# Design review of a nanobody against a BlaI family regulator

The site on this Lachnospiraceae BlaI family transcriptional regulator posed a mixed chemical problem: a largely helical surface where threonines and asparagines lay among charged and aromatic side chains. A binder had to cover it while compensating for the water stripped from polar groups.

Target sequence: MTIGDSELKVMKILWENSGVPMEAKQVSQIAGERYGWNKNTTYTLLKRCIEKGSVEREDPNFVCRPLITKEQIQEEEINQMIEKVFDHSKQELLTLLLQKEGLSLDKIEVLLTLIEKLKG

Starting nanobody: QVQLVESGGGLVQSGDSLRLSCTASGRDIDDLAMGWYRQAPGKRRELVADITNDGIIIYADSVKGRFTISRDNTKDTVYLQMNSLKPEDTAVYYCNAFDGDEFRDYWGKGTQVTVSS

All structures and binding outcomes here were computed, with no affinity measurements behind them. Numbering is sequential along each chain.

Initially, the binder's CDR1 and CDR2 met the target between W37 and R48, while CDR3 laid F98 and F103 against target Y43 and K47. Binder D50 and D105 formed salt bridges with target R48 and K47, respectively. Each mutant was made from and compared with the working design, the best so far.

1. D31->L/L32->R left predicted binding about unchanged. In CDR1, position 31 lost its backbone hydrogen bond to target N40, which position 32 only grazed before and after. Binder N53 also lost its packing on N40, while framework Y37 gained a hydrogen bond to target K47, possibly compensating. Neither mutation was kept.

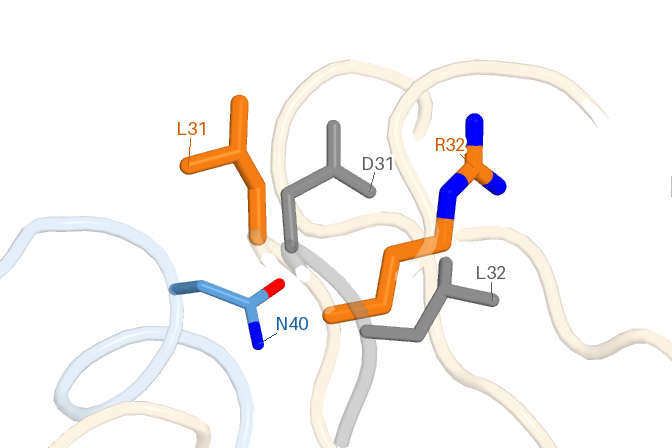
D31->L/L32->R beside target N40, with old side chains gray, new ones orange and target residues blue. In every panel, a dashed line is a polar contact in that particular model; the text follows the consensus of the predictions, so the two can differ.

2. For the N53->V mutant, predicted binding strength grew. This CDR2 residue gave up a hydrogen bond to target N38 but still rested against N40. Binder D54 gained a backbone hydrogen bond to target T41, which binder I56 stopped touching. Valine may have been cheaper to bury than the amide. This became the working design.

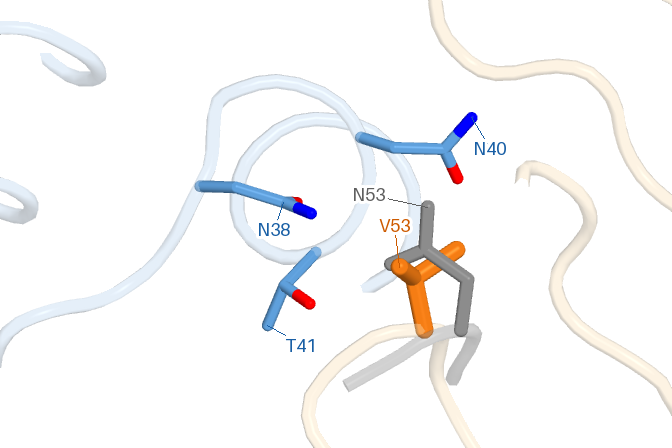
N53->V with target N38, N40 and T41.

3. T52->H/G100->P sharply lowered predicted affinity. T52 in CDR2 had hydrogen-bonded to target T41 and nestled against T41 and T44, while G100 in CDR3 had skimmed N40 and Y43. No reliable binding arrangement emerged. Histidine might have crowded the threonines, or proline might have distorted CDR3.

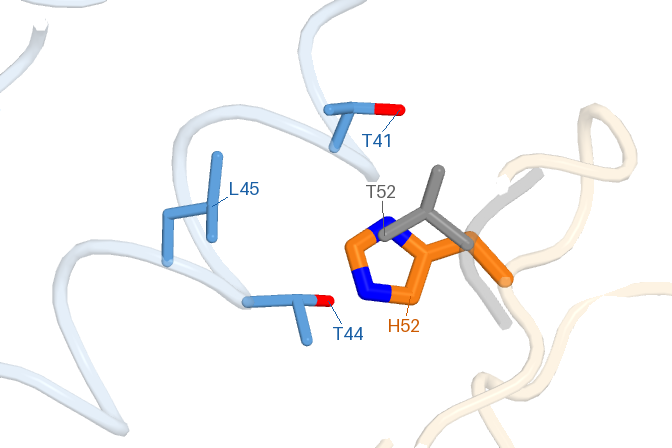
T52->H with target T41, T44 and L45.

4. The V53->N/G100->I mutant showed greatly reduced binding in the prediction. It removed the valine lying against target N40 and added a branched side chain to CDR3, and it could not be placed with confidence. The reversion undid an earlier gain, but isoleucine's share of the loss was unresolved.

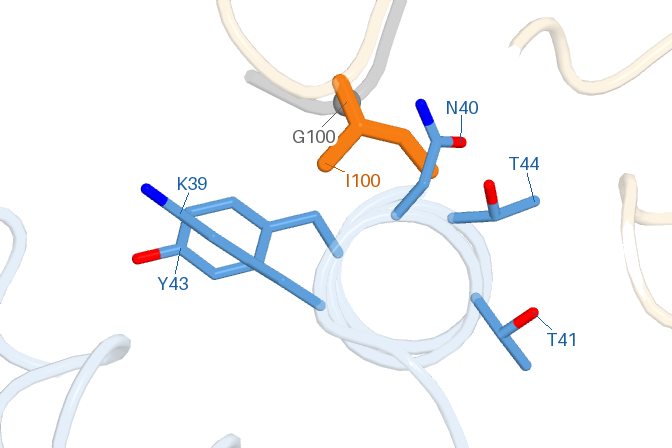
G100->I laid onto the working design's pose near target N40 and Y43.

5. D54->Y greatly weakened predicted binding. The CDR2 aspartate had hydrogen-bonded to target T41 and the backbone of N38, packing against both. The mutant had no dependable pose, suggesting that a bulky ring could not replace a compact carboxylate in this polar network.

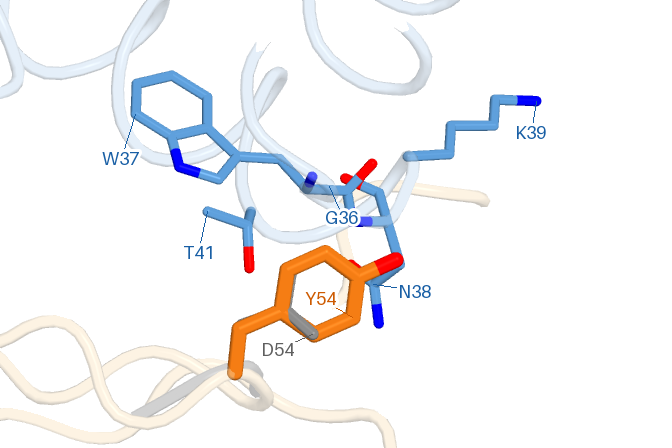
D54->Y laid onto the working design's pose near target W37, N38 and T41.

6. For V53->A/F98->M, computed binding strength shrank severely. V53 had covered target N40, and F98 in CDR3 had lain against T44 and K47. No convincing complex remained. Either the smaller alanine or the flexible methionine could have loosened the fit.

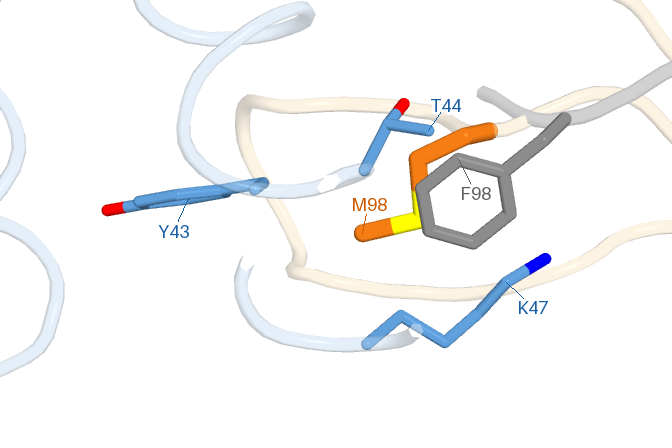
F98->M with target Y43, T44 and K47.

7. D101->S kept predicted affinity about the same. Both side chains at this CDR3 position merely brushed target K39 and N40, so the negative charge apparently contributed little despite the nearby lysine. The working design retained D101.

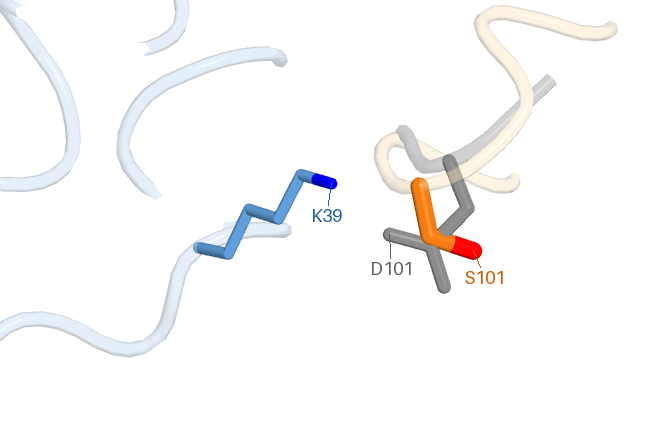
D101->S beside target K39.

8. The V53->D mutant showed reduced predicted binding. Aspartate restored a hydrogen bond to target N38 and still touched N40, to which binder G100 gained a backbone hydrogen bond. However, binder D54 lost its backbone bond to target T41. As with asparagine, a polar group here seemed to cost more than it returned.

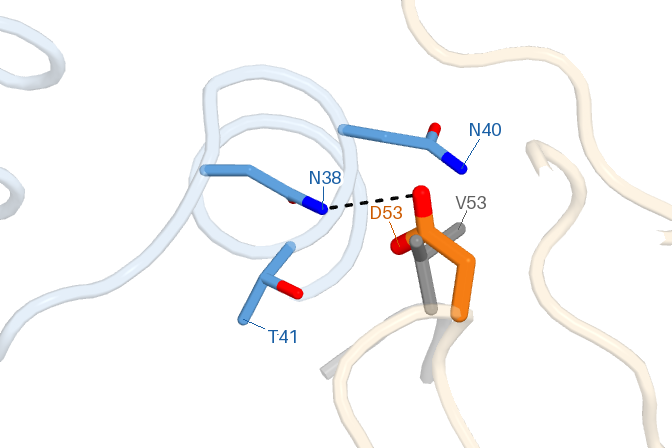
V53->D with target N38, N40 and T41.

9. A33->E left predicted binding far weaker. The CDR1 alanine had set its methyl group against target T44, and the mutant yielded no trustworthy pose. Glutamate probably brought too much length and charge into a close contact.

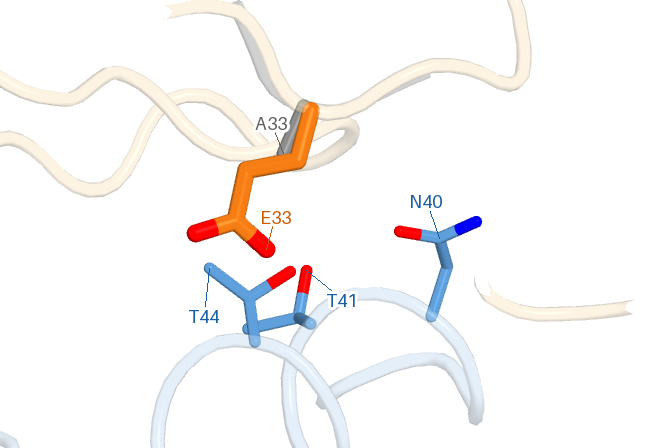
A33->E laid onto the working design's pose near target N40, T41 and T44.

10. For A33->Q/G100->I, modelled binding strength fell steeply. Both positions became bulkier, one against target T44 and the other near N40 and Y43, and the complex could not be reliably modelled. Crowding was plausible even without added charge, though neither mutation was isolated.

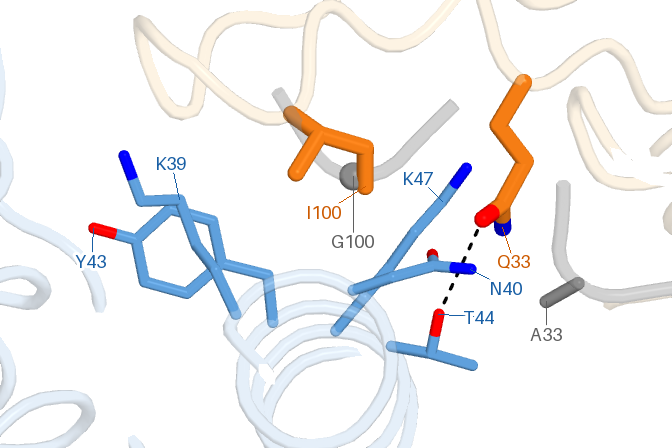
A33->Q/G100->I with target N40, Y43 and T44.

11. D50->N/N96->I raised predicted affinity. Position 50 in CDR2 lost its salt bridge to target R48, keeping only faint contact with it and T44. Position 96 in CDR3 stayed at the fringe of target K47, while binder F98 gained a backbone hydrogen bond to target N40. The salt bridge may not have repaid the cost of burying aspartate, but credit belonged to the pair. Both were carried forward.

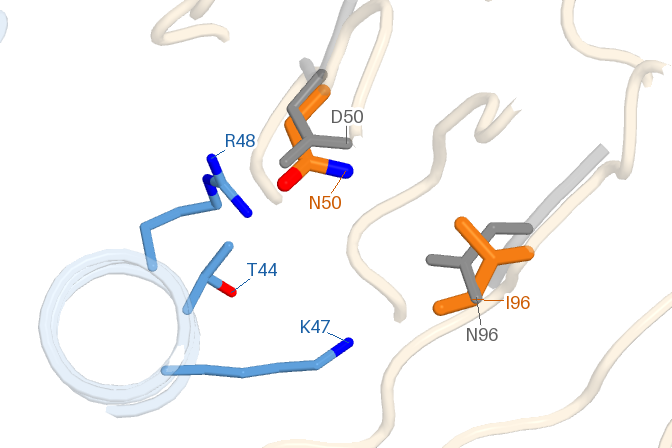
D50->N/N96->I with target T44, K47 and R48.

12. The N50->D/V53->D mutant showed much poorer predicted binding. The salt bridge to target R48 returned, and hydrogen bonds formed to N38. Yet backbone bonds from binder D54 to target T41 and binder F98 to target N40 disappeared. The drop exceeded that for V53->D alone, hinting that D50 also hurt, although the backgrounds differed.

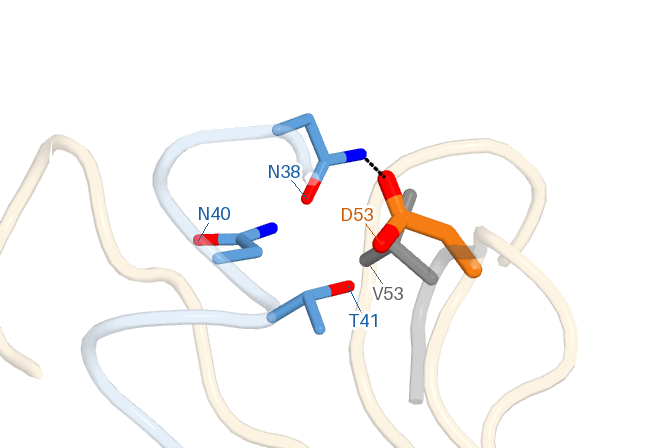
V53->D beside target N38, N40 and T41.

13. T52->R/G100->Y severely weakened predicted binding. Large side chains replaced the threonine fitted against target T41 and T44 and the glycine near N40 and Y43. No credible pose resulted. As in mutant 3, either position could have been responsible.

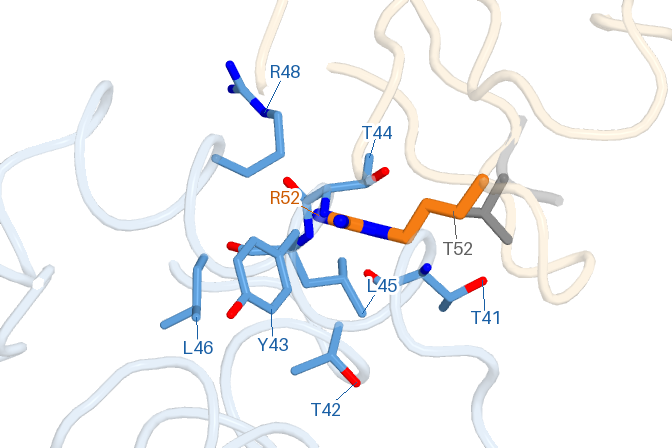
T52->R laid onto the working design's pose near target T41, T44, L45 and R48.

14. For N50->S/F103->L, expected binding strength shrank greatly. In CDR3, leucine kept the contacts with target Y43 and F62 but lost those with K47 and R57. Serine at 50 only grazed target T44. The missing aromatic surface offered a likely explanation, though serine may have contributed.

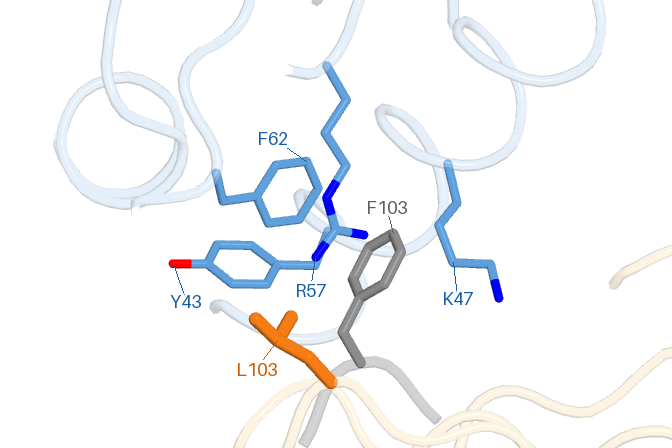
F103->L with target Y43, K47, R57 and F62.

15. N50->W/D99->Q increased computed affinity. Tryptophan packed against target T44 and K47, where asparagine had scarcely reached the surface, while CDR3 position 99 remained marginal to N40. Binder A33 gained a backbone hydrogen bond to target N40, and binder F103 lost contact with target R57. The indole plausibly filled unused space, although it was never tested alone. Both mutations entered the working design.

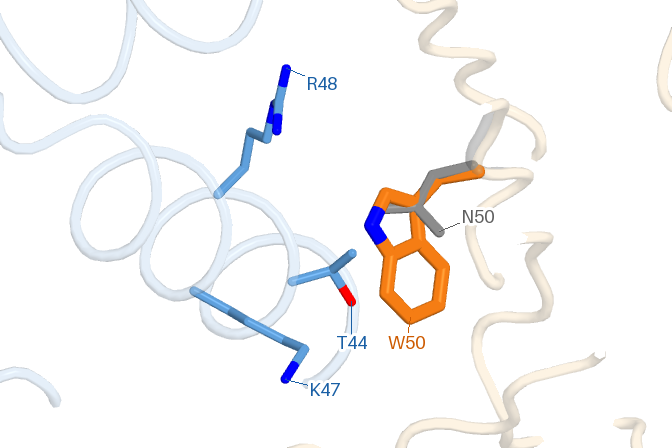
N50->W with target T44, K47 and R48.

16. The A33->T/T52->V mutant showed reduced binding in the model. T33 hydrogen-bonded to target N40 and T44, and V52 preserved the packing on T41 and T44. However, binder D54 lost its packing on target N38 and its backbone bond to T41. Added bulk at 33 or the missing hydroxyl at 52 may have shifted CDR2.

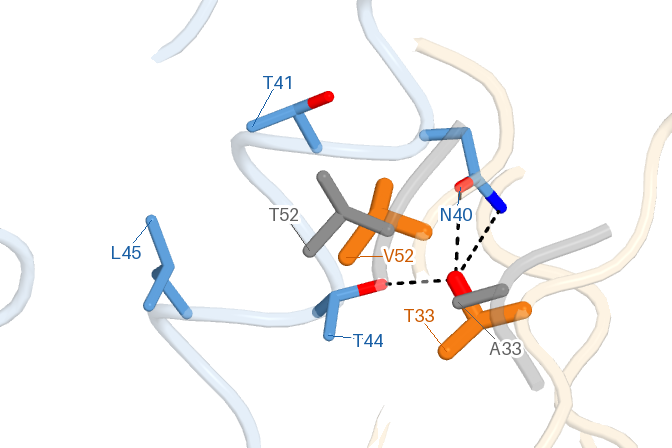
A33->T/T52->V with target N40, T41, T44 and L45.

17. F98->P/F103->W left predicted binding much weaker. The two phenylalanines had together covered target Y43, T44, K47 and F62, and F98 had made a backbone hydrogen bond to N40. The mutant's placement was uncertain. Proline could have bent CDR3, or tryptophan could have overfilled its site.

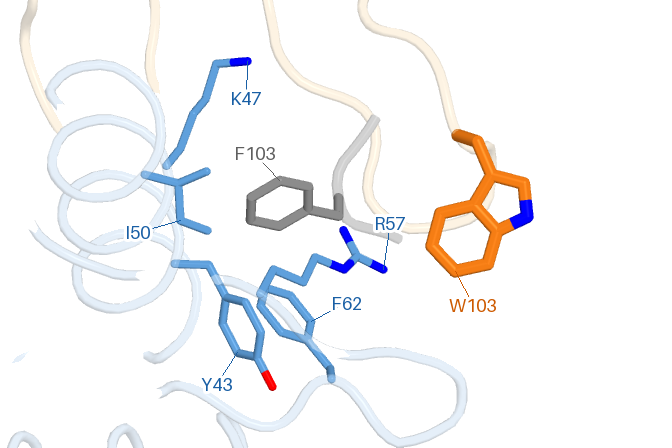
F103->W laid onto the working design's pose near target Y43, K47 and F62.

18. For F98->Y, predicted binding strength shrank. Tyrosine kept the backbone bond to target N40 and the packing on Y43, T44 and K47. Elsewhere, binder D31 lost its backbone bond to target N40, and binder F103 withdrew from target K47. Accommodating the hydroxyl perhaps displaced these contacts.

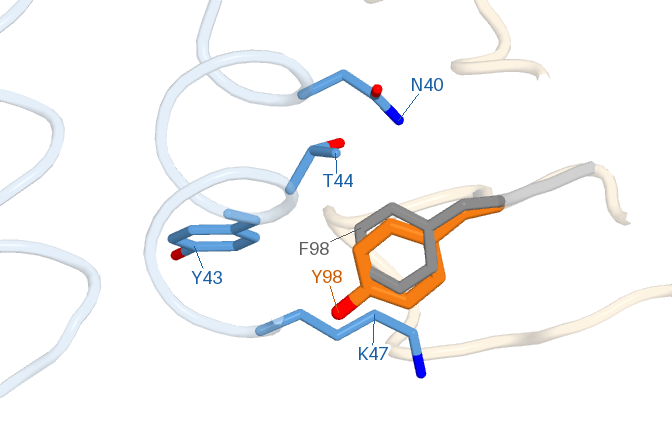
F98->Y with target N40, Y43, T44 and K47.

The best design was mutant 15, carrying D50->W/N53->V/N96->I/D99->Q relative to the start. Its predicted binding was far better than the starting nanobody's, with moderate confidence in the modelled interface.

Final sequence: QVQLVESGGGLVQSGDSLRLSCTASGRDIDDLAMGWYRQAPGKRRELVAWITVDGIIIYADSVKGRFTISRDNTKDTVYLQMNSLKPEDTAVYYCIAFQGDEFRDYWGKGTQVTVSS

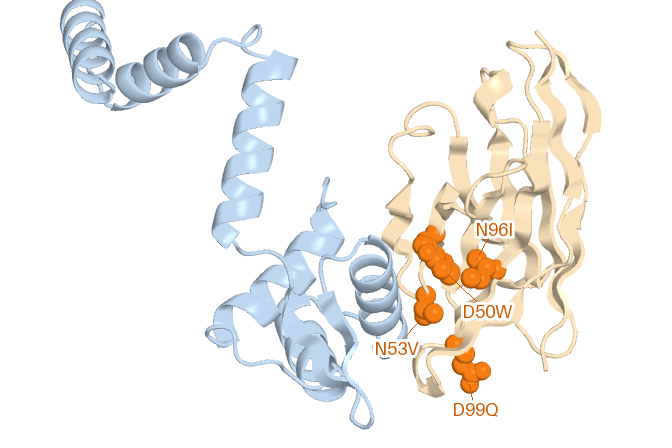
The final complex, with the target pale blue, the binder pale orange and side chains differing from the start as orange spheres.

The predictions favored a binder that covered target Y43, T44, K47 and F62 with aromatic side chains, namely W50, F98 and F103. Around target N38, N40, T41 and T44, they favored compact residues: small A33, threonine at 52, nonpolar V53 and hydrogen-bonding D54. Backbone bonds from binder D31, A33 and F98 held target N40, and the salt bridge from binder D105 to target K47 remained, though it was never probed.

The predictions argued against asparagine or aspartate at binder position 53, glutamate at 33, and tyrosine at 54 or 98. Evidence against aspartate at 50, bulk at 52 or 100, and replacing F103 came only from paired mutations. Overall, close packing with preserved backbone hydrogen bonds tended to fare better than extra polar side-chain contacts.